# Antibody substitutions against a DprA winged helix domain-containing protein

The target is the DprA winged helix domain-containing protein from Acidobacteriota bacterium.

Target sequence: MPPEADVMRRPQANFDALLQRIRTDYVETPGLRLTLAQAQRLWDLDRNACLVVLAALVDDHFLRREPDGRYVRAESSAASGSVA

Starting antibody Fv, numbered sequentially along each chain: VH: QVQLLESGGKLVKPGGSLRLSCAASGFTFSSSSMIWIRQAPGKGLEWISYISSMANIKIYADSLMGRFTISRDNAKNSLYLQMNSLRTEDTAVYYCARKQYGFDDNGLTLPSFLHWGQGTLVTVSS VL: DIVMTQSPLSLPVTPGEPASISCRSSQSLLFVDDLTKYEWYLQKPGQSPQLLIYLASNRESGVPDRFSGSGSGTDFTLKISRVEAEDAGVYYCMQHKQTPYTFGGGTKVEIK

Predicted structure:
Amino acid sequence: MPPEADVMRRPQANFDALLQRIRTDYVETPGLRLTLAQAQRLWDLDRNACLVVLAALVDDHFLRREPDGRYVRAESSAASGSVA
Amino acid sequence: QVQLLESGGKLVKPGGSLRLSCAASGFTFSSSSMIWIRQAPGKGLEWISYISSMANIKIYADSLMGRFTISRDNAKNSLYLQMNSLRTEDTAVYYCARKQYGFDDNGLTLPSFLHWGQGTLVTVSS
Amino acid sequence: DIVMTQSPLSLPVTPGEPASISCRSSQSLLFVDDLTKYEWYLQKPGQSPQLLIYLASNRESGVPDRFSGSGSGTDFTLKISRVEAEDAGVYYCMQHKQTPYTFGGGTKVEIK
């Protein structure tokens, strides 16, 4: 990759920056609802990188994955651990 | 190099209170969710609490019965566990752990609890 | 809650011989296509747990290649091709697909 474009695709050096960019995109576009393939295109990520980023945001309760596979902003998601 | 160091464990009488700390370094603490896990002497591992990176989501194991509070101070790279109304069954080594995400050299994903502290012993006994 | 059932509870092994540890979950641990929120840990005496395998089959950096993980969905196995003395300790499986995060009961590997 060319050095200037490399910053957005440098996984180890820029993971936290990528998370922040994606959080910003969801905050600035209320109702954003992306499949994995759409997320890959929007952020120019390969499949595995995109899955990791989305998994991190779901595990941090910023996103949730709907039954149809779309990723949406988690609003006031409740802690599931208290139900057990 | 990532380091997690728990402190504050000591002997406490039943009904007492104690606050544990976990000092973090070597990673971006404010971007990481954190958990507490405990292990009673001779027993297995039990997850007890979770806190999201911005502390807006806190989740507790039902076994705690509302007696513990997880918190964090991102400016001080510190995680806390406030323990109240302690019981003898709370006797355990308490670990903090970090959920790590990132890319490895092969571009593979790493959703794991790679980094654990060394633990701090809480003993609840009369 | 997702229950993790680990077997055997105790596993005495002669050095140089293989070992196999099984773990079953009460629900599928597959999060999306390739992400299985499932890990293996080793806890040596007096130490905190150390990660061996993540995503069911990926070895953590620095873990010897004699360790391998396999399985999918609900049925998982950790294999050690040739056990060494330093492999003694208690092995735990763990799921983190949903809270409460849960561990198997442990398998104590002892070197004879």
């Amino acid at each position: 990759m060319p050095p200037e474009a490399d910053v957005m695709r440098r996984p180890q050096a820029n993971f936290d920056a990528l998370l922040q960019r994606i959080r910003t995109d969801y905050v600035e576009t209320p109702g954003l609802r992306l499949t994995l393939a759409q997320a890959q295109r929007l952020w120019d990520l390969d499949r595995n990188a995109c899955l990791v980023v989305l998994a991190a945001l779901v595990d941090d309760h910023f996103l949730r994955r709907e039954p149809d596979g779309r990723y949406v902003r988690a609003e006031s998601s409740a802690a599931s651990g208290s139900v057990a | 190099q990532v380091q997690l160091l728990e402190s504050g464990g000591k002997l406490v009488k039943p009904g007492g209170s104690l606050r544990l700390s976990c000092a973090a370094s070597g990673f971006t603490f404010s971007s990481s969710s954190m958990i507490w896990i405990r292990q009673a002497p001779g027993k297995g591992l039990e997850w007890i609490s979770y806190i999201s990176s911005m502390a807006n989501i806190k989740i507790y194991a039902d076994s705690l019965m509302g007696r513990f509070t997880i918190s964090r101070d991102n400016a001080k790279n510190s995680l806390y566990l406030q323990m109240n109304s302690l019981r003898t069954e709370d006797t355990a080594v308490y670990y903090c752990a970090r959920k790590q995400y990132g890319f490895d050299d092969n571009g593979l994903t790493l959703p794991s609890f790679l980094h654990w502290g060394q633990g701090t012993l809480v003993t609840v006994s009369s | 809650d997702i229950v993790m059932t680990q077997s055997p509870l105790s596993l005495p092994v002669t050095p140089g011989e293989p070992a196999s540890i099984s773990c079953r979950s009460s629900q599928s641990l597959l999060f999306v296509d390739d992400l299985t929120k499932y890990e293996w840990y080793l806890q040596k005496p007096g130490q905190s747990p150390q990660l061996l395998i993540y995503l069911a089959s990926n070895r953590e950096s620095g873990v010897p290649d004699r360790f391998s993980g396999s399985g999918s969905g609900t049925d998982f196995t950790l294999k050690i091709s040739r056990v060494e003395a330093e492999d003694a300790g208690v092995y735990y499986c763990m799921q983190h697909k949903q809270t409460p995060y849960t561990f198997g009961g442990g398998t104590k590997v002892e070197i004879k």

All structures and changes in binding described here are computed predictions, not measurements.

## The surface around target Asp16 and Asp60

What happens with heavy-chain S53G and L110Q plus light-chain V32I? In the starting design, Ser53 hydrogen-bonds to target Asp60, Leu110 grazes target Val52, and Val32 rests against target Arg65.

Result: Predicted binding is far weaker, and the starting design remains the current lead. The variant cannot be placed reliably on the target. Losing the serine hydroxyl may matter, but its effect is not isolated.

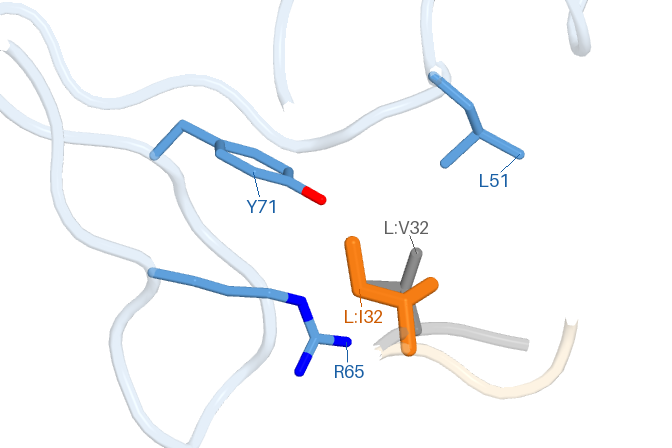
Light-chain V32I is shown near target Leu51, Arg65 and Tyr71, with the old side chain gray, the new one orange and target residues blue. Only one of the repeated predictions is pictured each time, with dashes for its possible hydrogen bonds; some don't hold up in repeat predictions, and the text doesn't count them.

How do heavy-chain S31L, I57V and F113L fare? Ser31 brushes target Asp16, Ile57 lies against target His61, and Phe113 has no lasting target contact.

Result: The variant scores far above the start and becomes the current lead. The pose shifts, with Leu31 against target Asp16 and Leu19, Val57 still at target His61, and Leu113 out of contact. Leucine's greater reach across the helix at position 31 plausibly helps, though any of the three could contribute.

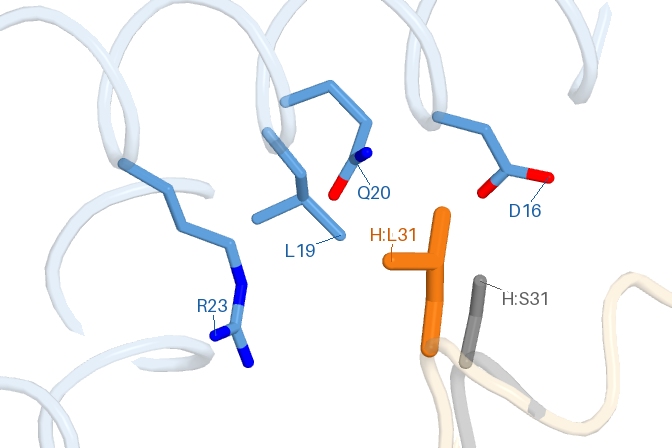
Heavy-chain S31L is shown beside target Asp16, Leu19, Gln20 and Arg23.

What follows from heavy-chain S52T, S53D and G102H? Ser52 contacts target Asp60, Ser53 hydrogen-bonds to target Arg23 and Asp60, and Gly102 skims target Gln12, Phe15 and Val52.

Result: This set is predicted to diminish binding greatly, and no dependable pose emerges. Repulsion between the new Asp53 and target Asp60 is one possible cause.

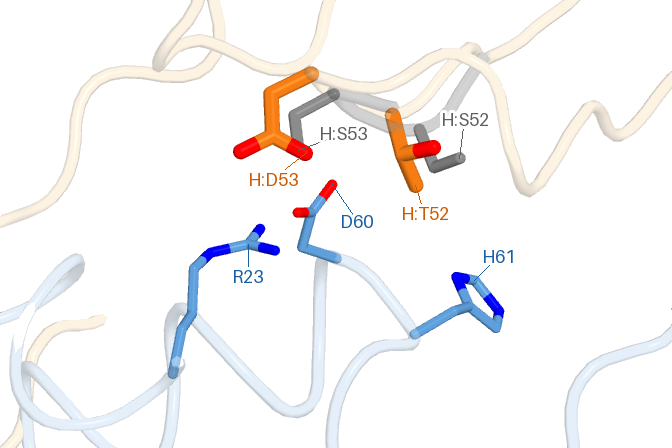
Heavy-chain S53D and S52T are overlaid on the earlier pose, near target Arg23, Asp60 and His61.

## Heavy-chain CDR3 beside target Phe15

What does heavy-chain G102W do alone? It puts a large ring where glycine only skims target Gln12, Phe15 and Val52.

Result: The variant is inferior to the current lead by the score. Trp102 makes only glancing contact with target Gln12 and Phe15, and heavy-chain Lys99 loses its packing against target Asp59. The loop may need glycine's small size or flexibility.

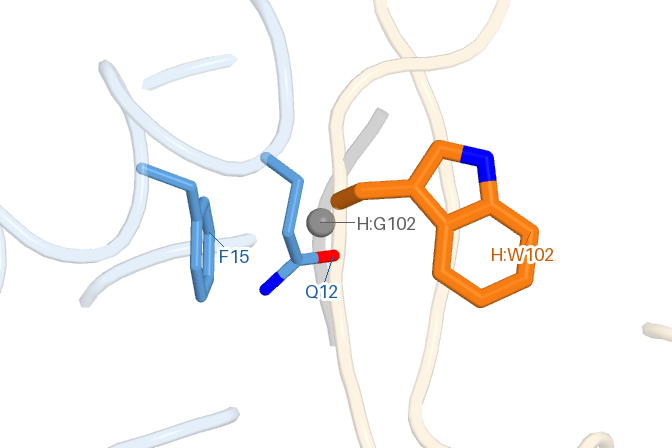
Heavy-chain G102W is shown with target Gln12 and Phe15.

How does the interface respond to heavy-chain Y101N, D105E and L110I? Tyr101 lies across target Phe15, Val52, Ala55, Ala56 and Asp59, and its backbone hydrogen-bonds to target Gln12. Leu110 grazes target Val52, while Asp105 makes no consistent contact.

Result: Predicted binding is much weaker. In a shifted pose, Asn101 keeps the backbone bond but packs only against target Ala56, and neither Glu105 nor Ile110 engages the target. Small, polar asparagine probably cannot replace the ring's broad surface.

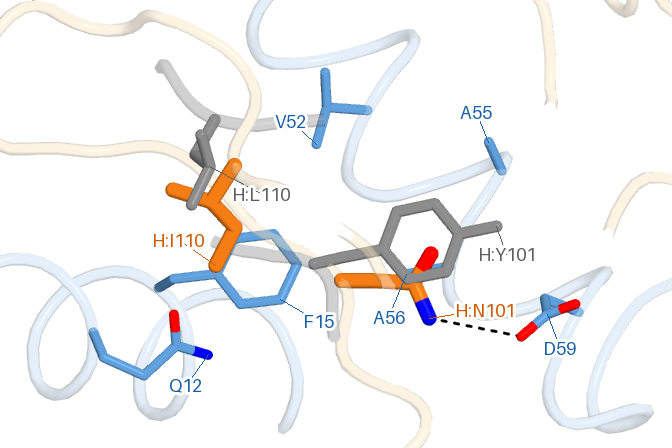
Heavy-chain Y101N and L110I appear with target Phe15, Val52, Ala55, Ala56 and Asp59.

## Heavy-chain CDR1 and CDR2

What comes of heavy-chain T28V, S33A and V57R? Thr28 hydrogen-bonds to target Asp16, Ser33 lightly touches target Asp59 and Asp60, and Val57 meets target His61.

Result: The variant scores below the current lead. Val28 touches target Asp16 without the hydrogen bond, Ala33 grazes target Asp60, and Arg57 stays against target His61. The lost bond may contribute, and extra packing by heavy-chain Phe103 does not compensate.

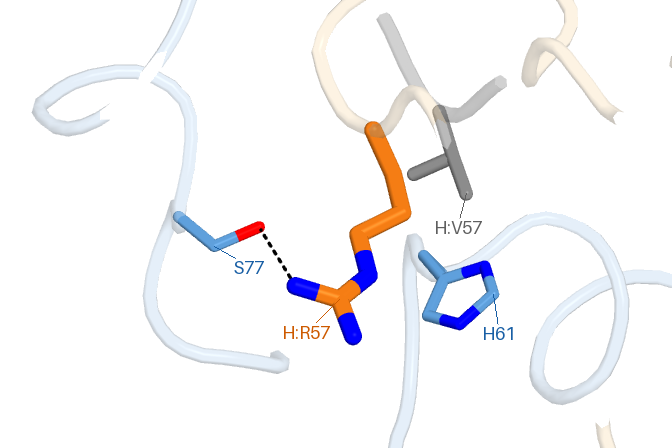
Heavy-chain V57R is shown near target His61 and Ser77.

What about heavy-chain L31V, S33G and Y50R with light-chain D33Q? Heavy-chain Leu31 contacts target Asp16 and Leu19, Ser33 brushes target Asp59 and Asp60, and Tyr50 hydrogen-bonds to target His61 and the Asp59 backbone. Light-chain Asp33 touches target Leu51 and pairs with target Arg65.

Result: By the score, this variant is far inferior. The pose shifts, Val31 reaches further along the target helix, and Arg50 forms a salt bridge with target Asp59. However, light-chain Gln33 loses the aspartate's contacts, and packing at target Ala55 and Val58 is reduced. These losses may outweigh the gains.

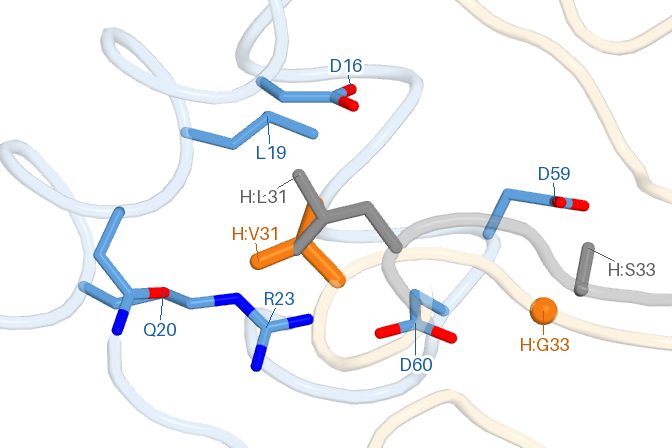
Heavy-chain L31V and S33G appear with target Asp16, Leu19, Gln20, Arg23, Asp59 and Asp60.

How do heavy-chain L31K and S52E with light-chain L35F compare? Leu31 rests against target Asp16 and Leu19, Ser52 against target Asp60, and Leu35 against target Leu51.

Result: Predicted binding is far weaker, and the model settles on no trustworthy arrangement. Glu52 would bring negative charge close to target Asp60, a plausible but unproven cause.

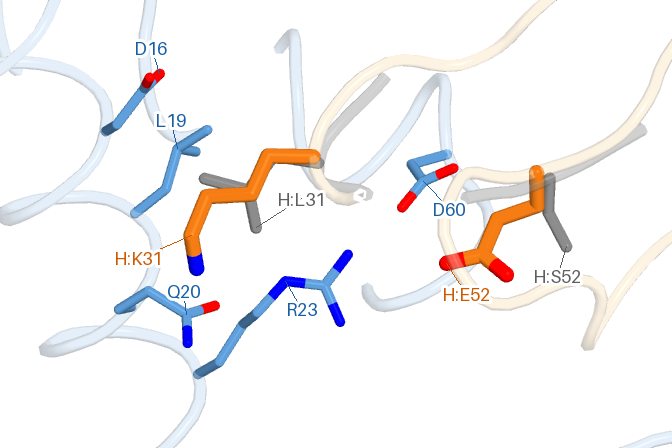
Heavy-chain L31K and S52E are overlaid on the earlier pose, near target Asp16, Leu19 and Asp60.

What is the effect of heavy-chain S33I alone? Ser33 makes only faint contact with target Asp59 and Asp60.

Result: The substitution is predicted to boost binding and joins the current lead. Ile33 packs against both aspartates, apparently filling space that serine leaves open. Even charged residues offer carbon surface to a nonpolar neighbour. Heavy-chain Lys99 loses its packing against target Asp59 here too, so that loss need not lower the score.

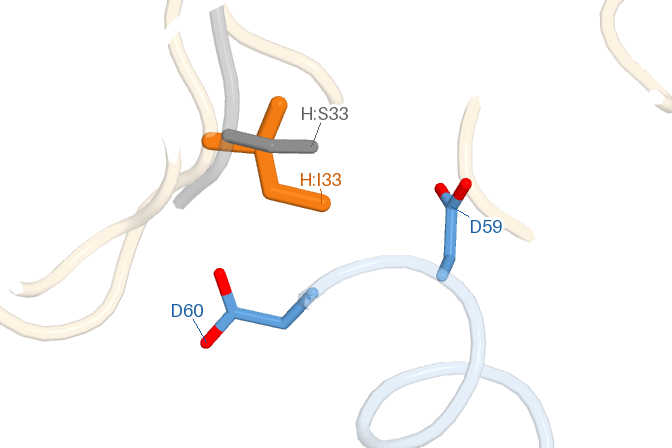
Heavy-chain S33I is shown beside target Asp59 and Asp60.

What does heavy-chain N56D change? Asn56 has no persistent contact with the target.

Result: The score is about the same, and the current lead keeps asparagine. Asp56 merely brushes target Ser76, Ser77 and Ser80, probably too loosely to matter.

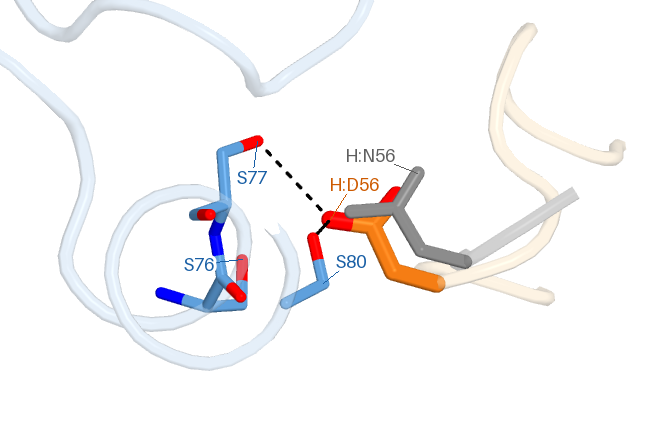
Heavy-chain N56D is shown near target Ser76, Ser77 and Ser80.

## Light-chain CDR1 and heavy-chain position 50

What happens when heavy-chain Y50F accompanies light-chain V32I, L35F and K37E? Tyr50 contacts target His61 and hydrogen-bonds to the target Asp59 backbone. Val32 and Leu35 touch target Leu51, and Lys37 forms a salt bridge with target Asp59.

Result: Predicted binding is essentially unchanged, so the current lead stays. Phe50 keeps the packing but loses the hydrogen bond, and Glu37 puts like charge near target Asp59. Ile32 meets target Arg65, while Phe35 spreads over target Asn48, Leu51 and Val52. Added packing may offset the polar losses.

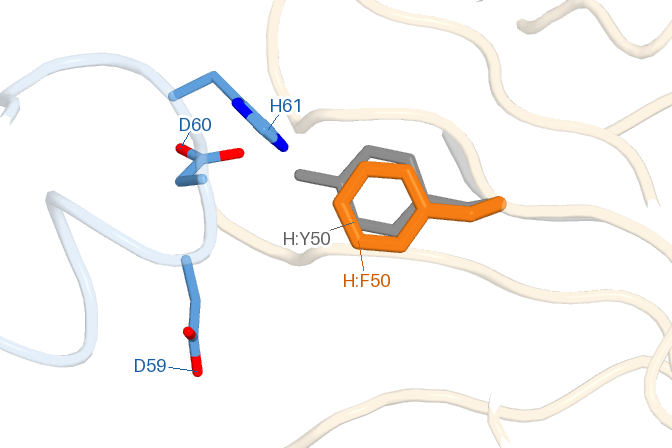
Heavy-chain Y50F is shown with target Asp59, Asp60 and His61.

How do heavy-chain L31R, Y50H and V57M fare with light-chain V32Y? Leu31 now contacts target Asp16 and Gln20, Tyr50 meets target Asp59 and His61, Val57 touches target His61, and Val32 touches target Leu51.

Result: The variant scores far below the current lead. Arg31 hydrogen-bonds to target Gln20 but approaches the like charge of target Arg23. His50 scarcely reaches target Asp59, and heavy-chain Thr28 loses its bond to target Asp16. These costs seem to exceed the value of new contacts, including a hydrogen bond from Tyr32 to target Arg65.

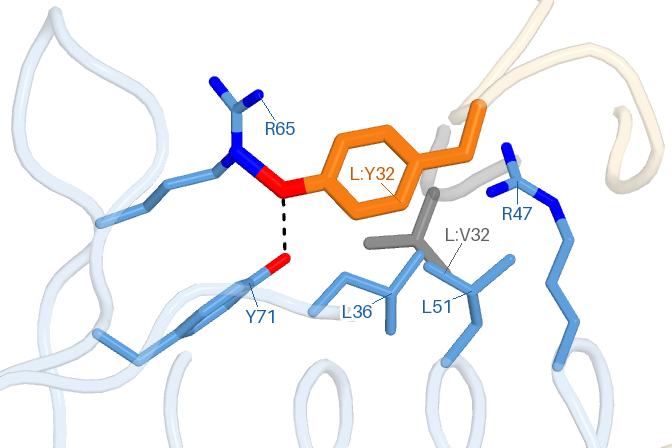
Light-chain V32Y appears near target Leu51, Arg65 and Tyr71, with the old binder overlaid on the new pose.

What does light-chain V32D do by itself? Val32 sits against target Leu51.

Result: The variant scores about level with the current lead and is not carried forward. Asp32 retains the contact and adds a salt bridge to target Arg65. The cost of stripping water from the charges may cancel their attraction.

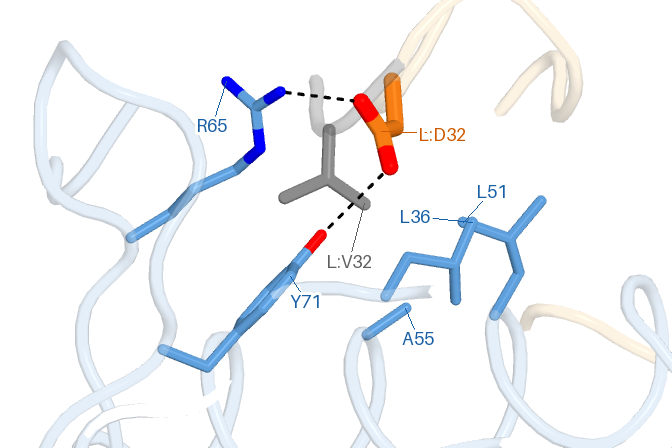
Light-chain V32D is shown with target Leu51, Arg65 and Tyr71.

What follows from heavy-chain Y50R, M54Q and L108I with light-chain Y101R? Tyr50 engages target His61 and the Asp59 backbone, Met54 grazes target Arg23, and Leu108 has no stable contact. Light-chain Tyr101 brushes target Asp59.

Result: The combination is predicted to diminish binding. Arg50 gains a salt bridge to target Asp59 but leaves target His61, and the other new residues add no contacts. The pose shifts, losing packing at target Gln20, Leu51 and Ala55. Both variants containing Arg50 shift and score lower, hinting that a ring fits better here.

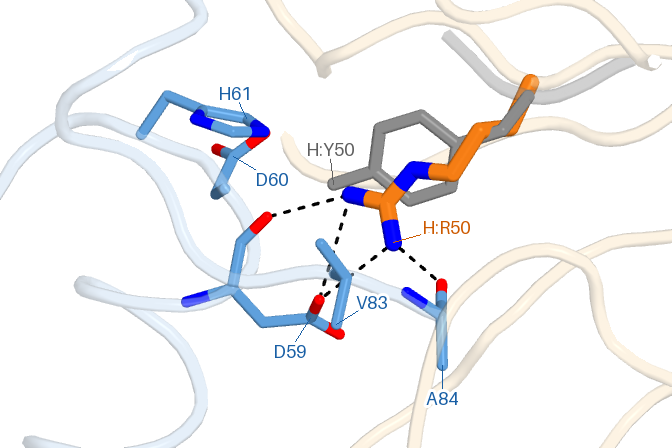
Heavy-chain Y50R appears near target Asp59, Asp60 and His61, with the old binder overlaid on the new pose.

## Heavy-chain CDR3 and CDR2 along the target helices

What comes of heavy-chain F103L, L108Q and T109P with light-chain V32D? Phe103 contacts target Phe15 and Ala49, Leu108 lacks a regular partner, Thr109 grazes target Val52, and Val32 touches target Leu51.

Result: Predicted binding is stronger, and all four substitutions enter the current lead. In a shifted pose, Leu103 covers target Asn48, Ala49 and Val52, Gln108 brushes target Asn48, and Pro109 rests on target Val52. Light-chain Asp32 pairs with target Arg65 and hydrogen-bonds to target Tyr71, while light-chain Phe31 gains contact with target Leu51 and Tyr71. Because V32D alone is neutral, the heavy-chain substitutions seem necessary, perhaps reseating both loops.

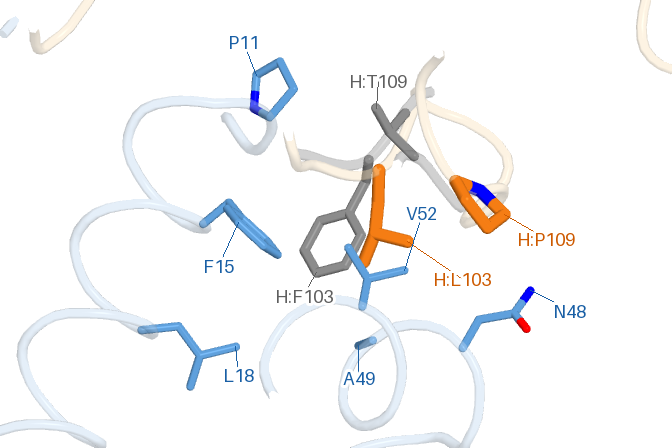
Heavy-chain F103L and T109P appear with target Phe15, Asn48, Ala49 and Val52.

How does heavy-chain S53T compare? Ser53 hydrogen-bonds to target Arg23 and Asp60.

Result: The score hardly moves, and serine stays. Thr53 keeps the bonds to target Asp60 and adds packing there, but loses the bond to target Arg23. Its retained hydroxyl probably explains the tolerance.

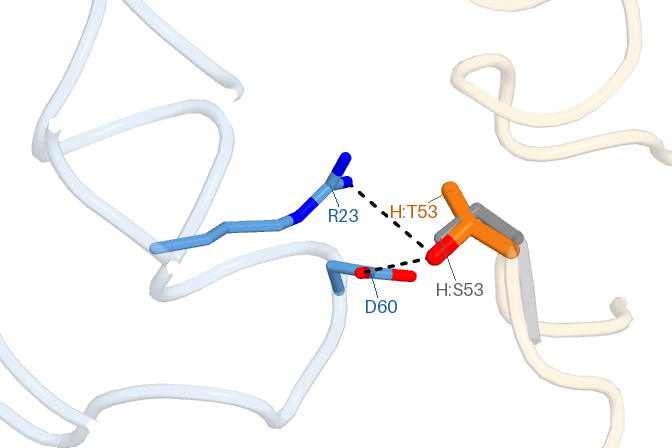
Heavy-chain S53T is shown beside target Arg23 and Asp60.

What happens with heavy-chain N56R, Y101G and L103N? Asn56 now hydrogen-bonds to the target Ser76 backbone. Tyr101 lies against target Phe15 and Ala56 and hydrogen-bonds to target Gln12 and Asp59, while Leu103 covers target Asn48, Ala49 and Val52.

Result: Predicted binding is much weaker, and the antibody adopts a different pose. Gly101 and Asn103 make no sustained contact, while Arg56 reaches target Arg21 and Glu28. Removing the loop's nonpolar surface probably undermines the earlier arrangement.

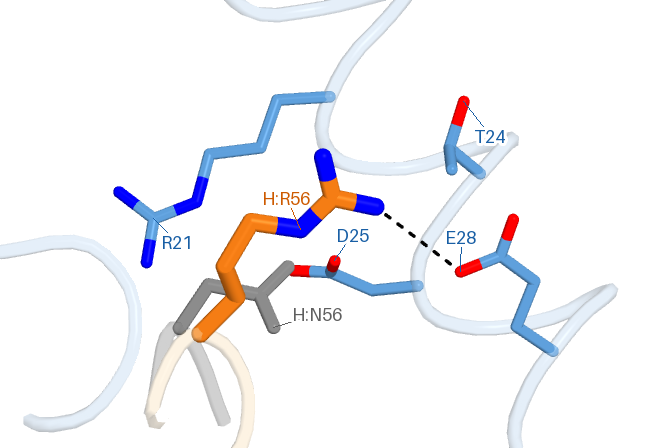
Heavy-chain N56R appears near target Arg21 and Glu28, with the old binder overlaid on the new pose.

What is the effect of heavy-chain N56R, R98H and Y101F? Asn56 bonds to the target Ser76 backbone, Arg98 grazes target Gln12, and Tyr101 combines ring packing with hydrogen bonds to target Gln12 and Asp59.

Result: The variant scores below the current lead. Phe101 still rests against target Phe15 and Ala56 but loses those hydrogen bonds, and Arg56 and His98 lack lasting contacts. The tyrosine hydroxyl likely matters, although it is not tested alone.

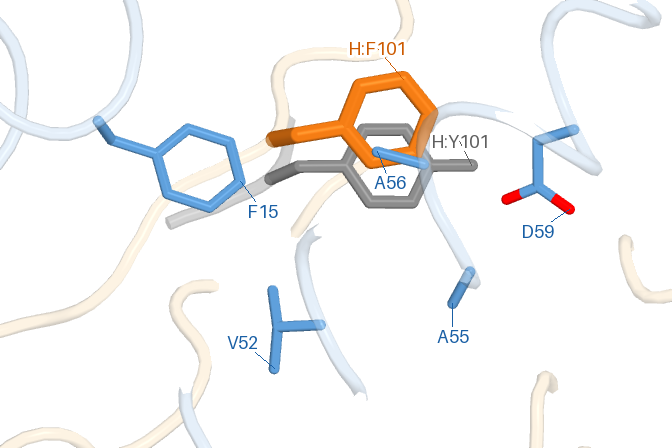
Heavy-chain Y101F is shown with target Phe15, Ala56 and Asp59.

## The whole interface

The best design overall scores far above the start and has a confidently predicted interface. It carries heavy-chain S31L, S33I, I57V, F103L, L108Q, T109P and F113L, plus light-chain V32D.

Its sequence: VH: QVQLLESGGKLVKPGGSLRLSCAASGFTFSLSIMIWIRQAPGKGLEWISYISSMANVKIYADSLMGRFTISRDNAKNSLYLQMNSLRTEDTAVYYCARKQYGLDDNGQPLPSLLHWGQGTLVTVSS VL: DIVMTQSPLSLPVTPGEPASISCRSSQSLLFDDDLTKYEWYLQKPGQSPQLLIYLASNRESGVPDRFSGSGSGTDFTLKISRVEAEDAGVYYCMQHKQTPYTFGGGTKVEIK

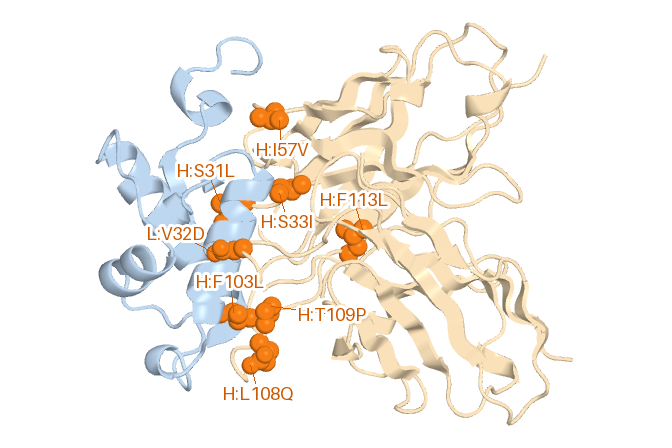
The final complex shows the target in pale blue and the binder in pale orange, with side chains that differ from the start as orange spheres.

Around target Asp59, Asp60 and His61, the predictions favor close packing combined with hydrogen bonds. On the heavy chain, that means tyrosine at 101, a ring such as tyrosine at 50, a small side chain at 52, and serine or threonine at 53. It also means isoleucine at 33, the only gain traced to a single substitution.

Other preferences are inferred from combinations. The predictions favor heavy-chain Thr28 and Leu31 near target Asp16, and nonpolar heavy-chain Leu103 and Pro109 over target Val52. Light-chain Phe31 and Leu35 cover target Leu51, while acidic light-chain Asp32 and Asp34 pair with target Arg65 and Arg47, respectively. Heavy-chain Lys99 and light-chain Lys37 pair with target Asp59, though one neutral variant does without the latter.

On the heavy chain, the predictions disfavor tryptophan at 102 and variants with acids at 52 or 53, positive charge at 31 or 50, or no ring at 101. An added salt bridge does not by itself ensure stronger predicted binding.